Designing a minibinder against a Streptomyces AfsR/SARP family regulator

A tryptophan in a loop near the target's C-terminus marks one end of this binding site. Beside it runs a helical surface of leucines, alanines and a phenylalanine, bordered by arginines. The target is an AfsR/SARP family transcriptional regulator from an unclassified Streptomyces, and the sequence used may represent a single domain. All structures and binding effects here are computed, and none has been tested by experiment.

Target sequence: MPLAQPATPARTATPARLHFSVLGPVTGEAGGRPLALGPLKQRLVLAVLLSRANTAVPVDLLIDTLWPEEPPRTARKNLQVYVCTLRTLLGREEGPDRLVHSAAGYLLRVAEPELDLLRFRALARAGRAAADGGALAPAARLLRQALDLWQGP

Starting binder, 71 residues: QEKIESFLINFDFHENNGPFTKLFKEDPKYFFDFKRMFKDLDFDKMDPKDLEQVVKFLFFAIEFFEEEFEQ

The binder meets the target through helix 3, helix 4 and the loop between them. Substitutions always refer to the binder. Each variant is made from, and compared with, the working design, meaning the best sequence up to that point.

1. F32Y/F65M changes binder Phe32, which rests on target Gln151 and Gly152, and Phe65, which lies against target Trp150. The pair is predicted to improve binding and becomes the working design. Tyr32 now covers Gly152 and Pro153, while Met65 stays on Trp150. A tyrosine may suit the exposed end of the target chain, and a flexible methionine may settle more easily against the indole ring, but their contributions cannot be separated.

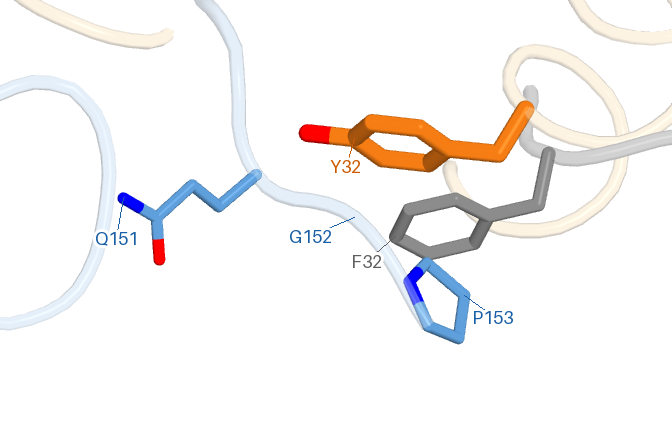
F32Y near target Gln151, Gly152 and Pro153, with the old binder laid onto the new pose, the old side chain gray, the new one orange and target residues blue. The close-ups each come from a single predicted structure, whose polar contacts are dashed; the text follows the consensus of the predictions, so the two can differ.

2. N10E/N17K/K35I replaces two asparagines that have no lasting target contact, along with binder Lys35, which touches target Leu147 and hydrogen bonds to the backbone of Leu147 and Trp150. The modelled interface improves, and all three substitutions are kept. Glu10 and Lys17 make no steady contact either. Ile35 gives up the hydrogen bonds but stays on Leu147, and binder Arg36 now bonds to the backbone of target Gly152 and Pro153. A hydrophobic neighbor plausibly suits Leu147, though the other substitutions may also contribute.

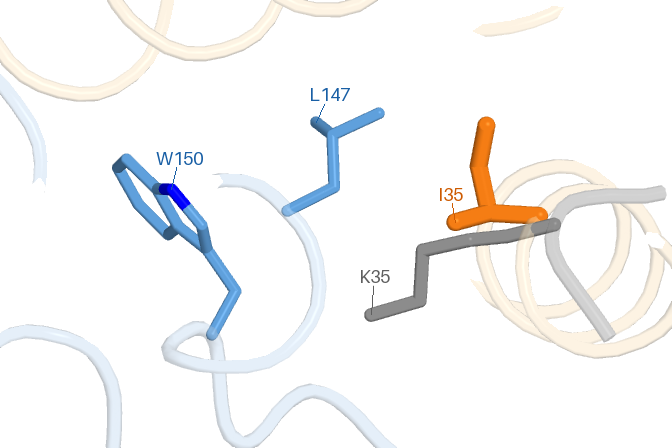
K35I beside target Leu147 and Trp150.

3. D44A/L58F alters binder Asp44, which forms a salt bridge with target Arg141, and Leu58, which sits on target Ala140 and Leu143. The prediction is essentially unchanged, so the working design stands. Ala44 only grazes target Ala137, while Phe58 extends its reach to Arg144 and Leu147. Binder Arg36 loses its backbone bonds. The broader packing may offset these losses, or neither substitution may matter much.

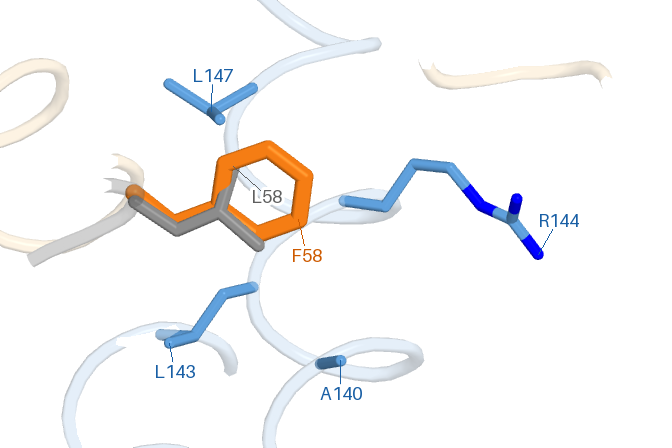
L58F with target Ala140, Leu143, Arg144 and Leu147.

4. K39E/F43K involves binder Lys39, whose backbone bonds to target Arg144, and the loop residue Phe43, which lies across target Ala137, Ala140, Arg141 and Arg144. By the model, this variant is far less likely to bind, and it is dropped. Glu39 gains a salt bridge to Arg144, but Lys43 touches only Ala140, and the backbone of binder Leu41 lets go of Arg144. The likely cost is trading a ring that covers alanines and arginine stems for a positive charge between arginines.

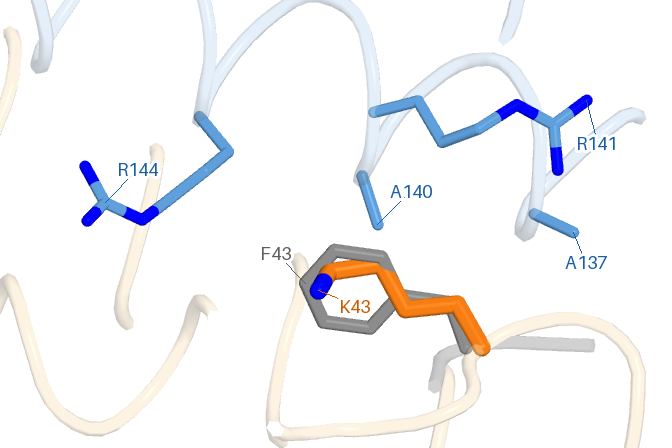
F43K among target Ala137, Ala140, Arg141 and Arg144.

5. K29R/E66D modifies binder Lys29, which brushes target Pro153, and Glu66, which leans on target Phe120. The combination is computed to be unfavorable and is not kept. Arg29 finds no steady partner, whereas Asp66 stays on Phe120 and forms a salt bridge with target Arg121. Binder Arg36 loses its bond to target Gly152. The contacts do not clearly explain the decline.

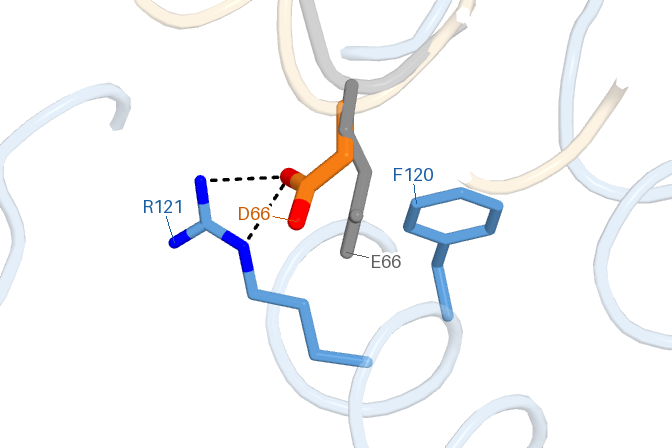
E66D next to target Phe120 and Arg121.

6. I62V/M65L acts on adjacent turns of helix 4, where binder Ile62 contacts target Phe120, Ala124 and Leu147, and Met65 contacts Trp150. This variant comes out far ahead in the prediction and becomes the working design. Val62 keeps Phe120 and Leu147 but leaves Ala124, Leu65 stays on Trp150, and the backbone of binder Phe38 bonds to target Arg144. The contacts change little for so large a gain. One possibility is that the two compact side chains let the helix seat more comfortably.

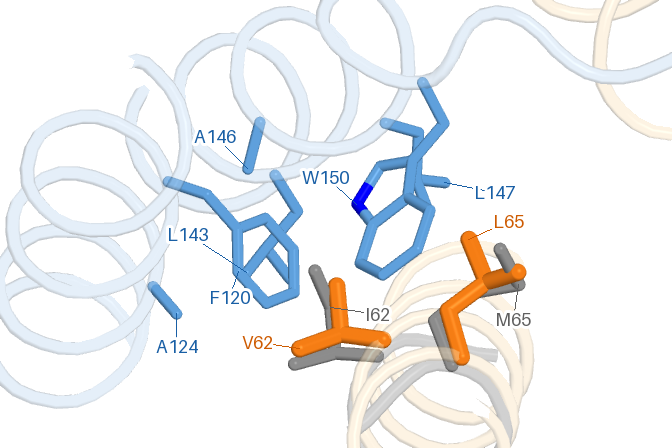
I62V/M65L facing target Phe120, Ala124, Leu143, Leu147 and Trp150.

7. Y32F/L58M removes the hydroxyl from binder Tyr32, which now lies on target Trp150, Gly152 and Pro153, and replaces Leu58, on target Ala140 and Leu143. The modelled interface deteriorates sharply, and neither substitution is retained. Phe32 adds target Gln151 to its contacts, and Met58 adds Arg144 and Leu147. However, binder Arg36 loses its bond to Gly152, and binder Glu66 loses a salt bridge to target Arg121. Wider contact evidently need not mean a better fit.

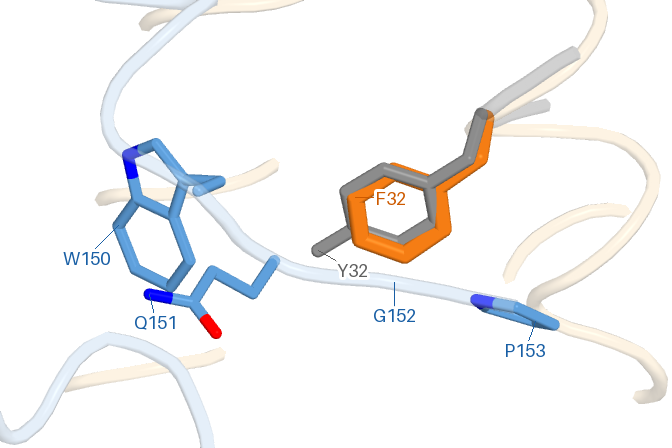
Y32F against target Trp150, Gln151, Gly152 and Pro153.

8. Y32F/L65M pairs the same change at binder Tyr32 with a return to methionine at Leu65, both of them neighbors of target Trp150. The pair is predicted to impair binding and is set aside. Both new residues keep the partners of the old ones, so the contacts offer little explanation. The result fits a preference for tyrosine at 32, leucine at 65, or both.

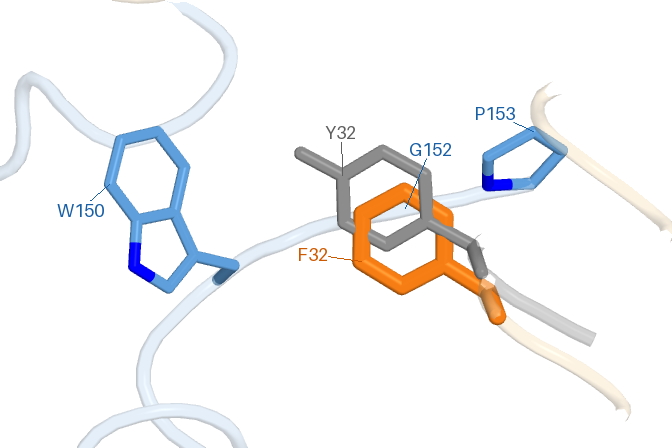
Y32F alongside target Trp150, Gly152 and Pro153.

9. K29I/F38Y changes binder Lys29, at the fringe of target Pro153, and Phe38, which reaches target Arg144 through its backbone. The variant comes out behind in the prediction, leaving the working design in place. Ile29 settles on Pro153 and Tyr38 keeps the backbone bond, but binder Arg36 no longer bonds to Pro153. Ile29 may disturb that bond, or the added hydroxyl at 38 may sit poorly within the binder itself.

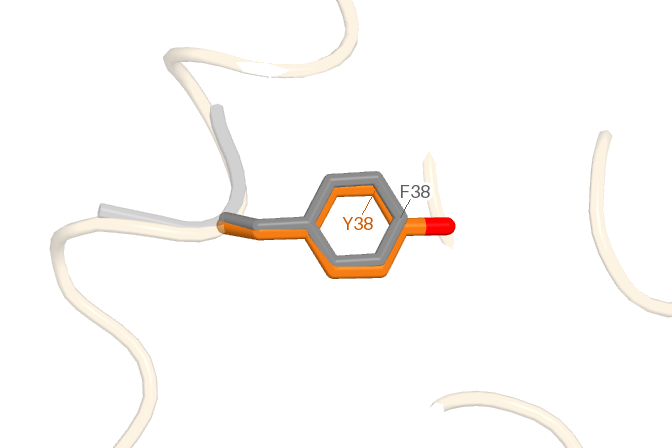
F38Y, with no target residue near enough to be drawn.

10. D44E/F69L lengthens binder Asp44, the partner of target Arg141, and shrinks Phe69, which fills a patch formed by target Val22, Leu23, Ser51, Leu117 and Trp150. The model rates this variant less likely to bind, and it is discarded. Glu44 keeps the salt bridge and also touches target Ala137. Leu69 contacts Leu117, Phe120 and Trp150 but misses Val22, Leu23 and Ser51, while binder Glu66 and Glu70 part from target Arg121. Leucine may leave the far side of the patch unsatisfied.

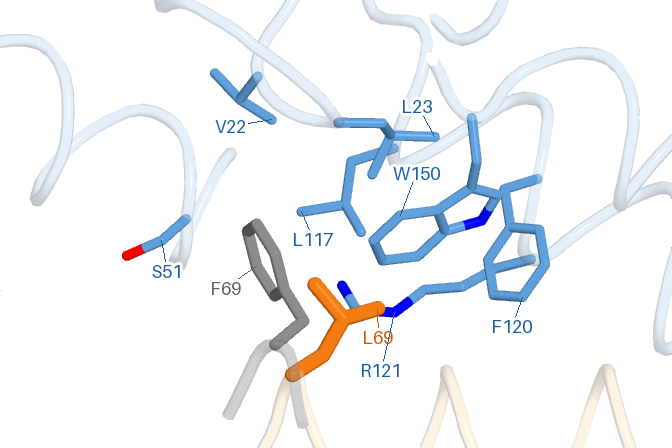
F69L with target Val22, Leu23, Ser51, Leu117, Phe120 and Trp150.

11. A61F/L65M enlarges binder Ala61, which faces target Leu147, and swaps Leu65, on target Trp150, for methionine. The change is computed to be strongly unfavorable and is not adopted. The new residues keep the same partners, but binder Tyr32 leaves Trp150 and Arg36 loses its bond to target Gly152. Met65 also featured in the milder decline of variant 8, so crowding by the large ring at 61 is a reasonable suspect.

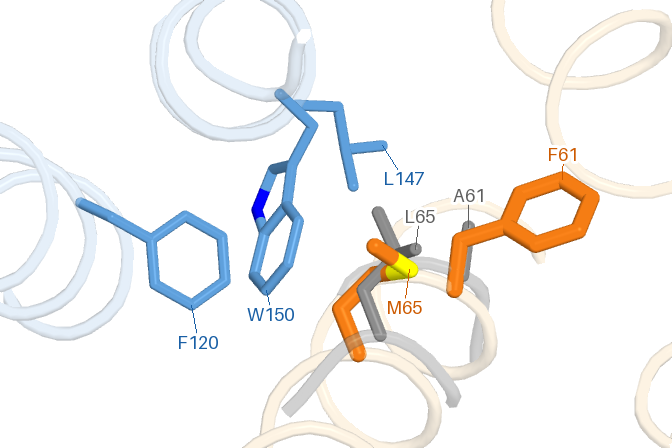
A61F/L65M near target Phe120, Leu147 and Trp150.

12. E66K/F69Q reverses the charge of binder Glu66, which touches target Phe120 and pairs with Arg121, and puts a polar residue in place of Phe69, in the patch beside target Trp150. Predicted binding stays about level, and the working design is unchanged. Lys66 keeps only Phe120. Gln69 lies on Leu117 and Trp150 and hydrogen bonds to target Ser51, which may compensate for the missing ring in a way leucine cannot. The salt bridges to Arg121 appear dispensable in this combination.

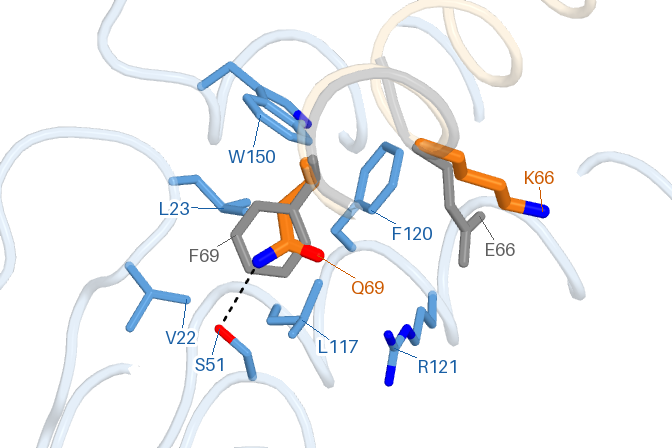
E66K/F69Q with target Ser51, Leu117, Phe120, Arg121 and Trp150.

13. L51F/E66D replaces binder Leu51, which rests on target Leu136 and Ala137, and shortens Glu66, beside target Phe120 and Arg121. The pair is predicted to impair binding severely and is dropped. Asp66 keeps both partners, and Phe51 additionally reaches target Ala140. Around it, binder Phe43, Asp44 and Val55 lose their contacts with target Ala137, Arg141 and Leu136, respectively. The larger ring probably displaces its neighbors, although Asp66 was also present in the decline of variant 5.

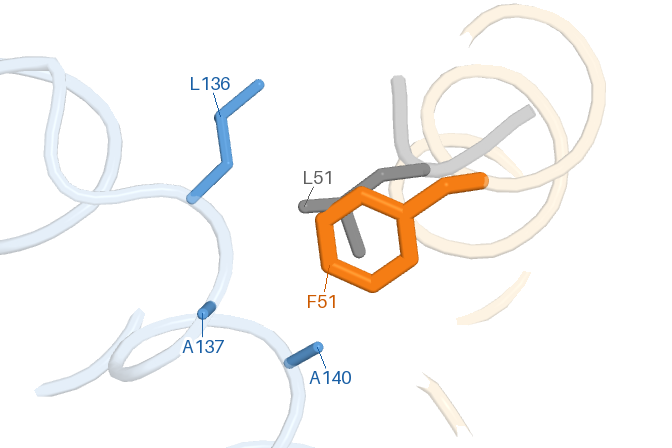
L51F over target Leu136, Ala137 and Ala140.

14. F43L/L58Y removes the ring of binder Phe43, spread over target Ala137, Ala140, Arg141 and Arg144, and introduces one at Leu58, on target Ala140 and Leu143. The modelled interface deteriorates, so the variant goes no further. Leu43 no longer reaches Ala137, while Tyr58 extends to Arg144 and Leu147. Since phenylalanine at 58 was tolerated in variant 3, reduced coverage at 43 or a poorly accommodated hydroxyl at 58 seems likelier than bulk alone.

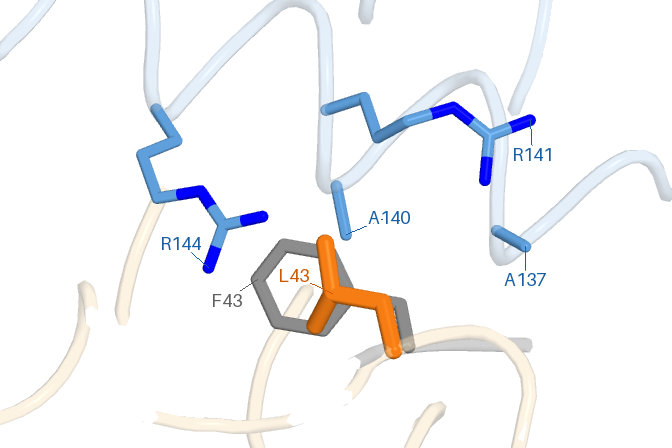
F43L beside target Ala137, Ala140, Arg141 and Arg144.

15. E52V/L65F/E66S alters binder Glu52, which skims target Leu136, together with Leu65, on target Trp150, and Glu66, on target Phe120 and Arg121. This variant falls far behind in the prediction and is not carried forward. The model cannot place it reliably on the target, so no new contacts can be described. Crowding at Trp150 is conceivable, as is a weaker helix 4, since valine and serine favor helices less than glutamate does.

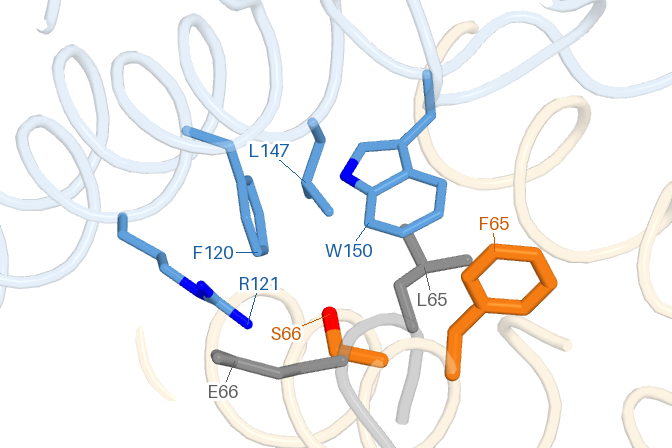
L65F/E66S near target Phe120, Arg121, Leu147 and Trp150, with the variant laid onto the earlier design's pose.

16. F38I/L41V/F59K changes binder Phe38 and Leu41, whose backbones bond to target Arg144, and Phe59, which covers target Gly127, Arg128, Ala131 and Leu143. Binding becomes much less likely by the model, and the working design stays. Ile38 and Val41 preserve the backbone bonds, but Lys59 makes only glancing contact with target Ala131, Asp132 and Leu143. Uncovering this largely nonpolar surface is the most visible cost, though the smaller residues at 38 and 41 could also loosen the binder's fold.

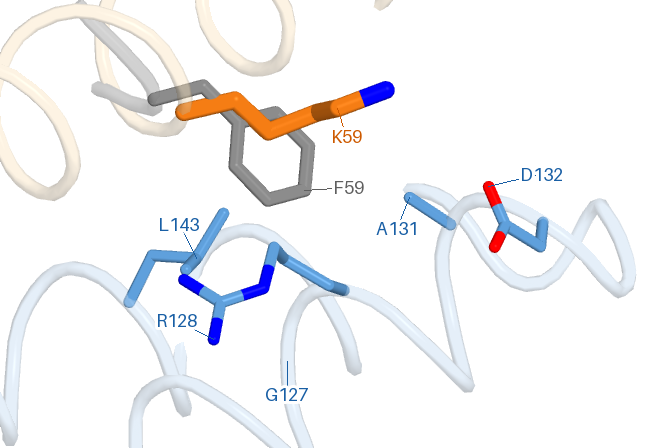
F59K with target Gly127, Arg128, Ala131, Asp132 and Leu143.

17. F43M/L65I replaces binder Phe43, on target Ala137, Ala140, Arg141 and Arg144, and Leu65, on target Trp150. The pair is computed to be unfavorable and is not kept. Met43 retains only Ala140, Ile65 touches target Phe120 as well as Trp150, and binder Arg36 loses its backbone bonds. Like lysine and leucine before it, methionine covers less than Phe43 does, which may account for part of the decline.

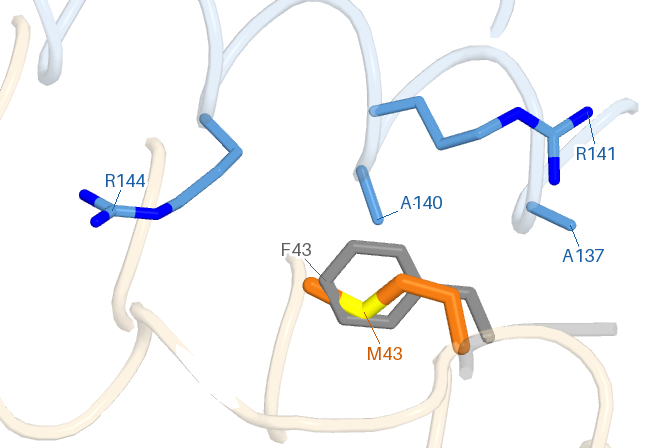
F43M among target Ala137, Ala140, Arg141 and Arg144.

The best design overall is variant 6, which differs from the start by N10E/N17K/F32Y/K35I/I62V/F65L. It is predicted to be far more likely to bind than the starting sequence, and its interface is modelled with confidence.

Final binder sequence: QEKIESFLIEFDFHENKGPFTKLFKEDPKYFYDFIRMFKDLDFDKMDPKDLEQVVKFLFFAVEFLEEEFEQ

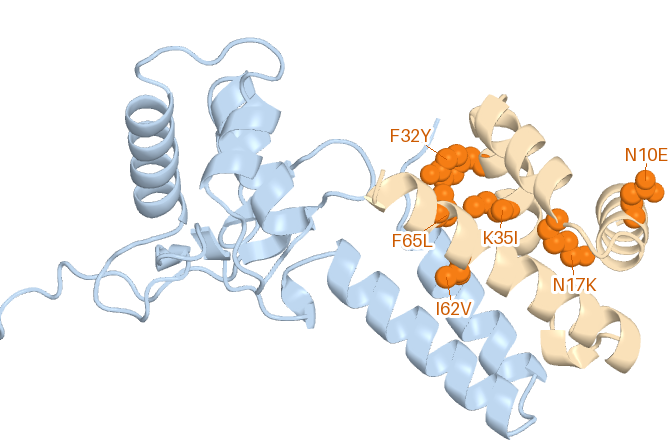
The whole final complex, with the target pale blue, the binder pale orange and the side chains that differ from the start shown as orange spheres.

Every variant combines substitutions, so the preferences at single positions remain inferences. The predictions favor a hydrophobic face on binder helix 4 with carefully sized side chains: Leu51 and Val55 at target Leu136, Leu58 over Ala140 and Leu143, a small Ala61 at Leu147, Val62 between Phe120 and Leu147, and Leu65 on Trp150. They also favor aromatic rings at binder positions 43 and 59, where the target offers small residues and arginine stems. At binder position 69, phenylalanine fills the patch beside Trp150, and a glutamine that bonds to target Ser51 may serve as well.

On helix 3, the favored arrangement has Tyr32 on the target's C-terminal loop, Ile35 on Leu147 and Arg36 bonding to the backbone of Gly152 and Pro153. The backbone of binder residues 38, 39 and 41 holds target Arg144. The salt bridges from binder Asp44 and Glu66 appear less critical, since each is lost in a variant with no predicted net cost. The predictions argue against lysine or aliphatic replacements at 43, lysine at 59, large rings at 51, 61 or 65, and probably aspartate at 66. On this surface they reward a side chain that fits among its neighbors over one that simply touches more of the target.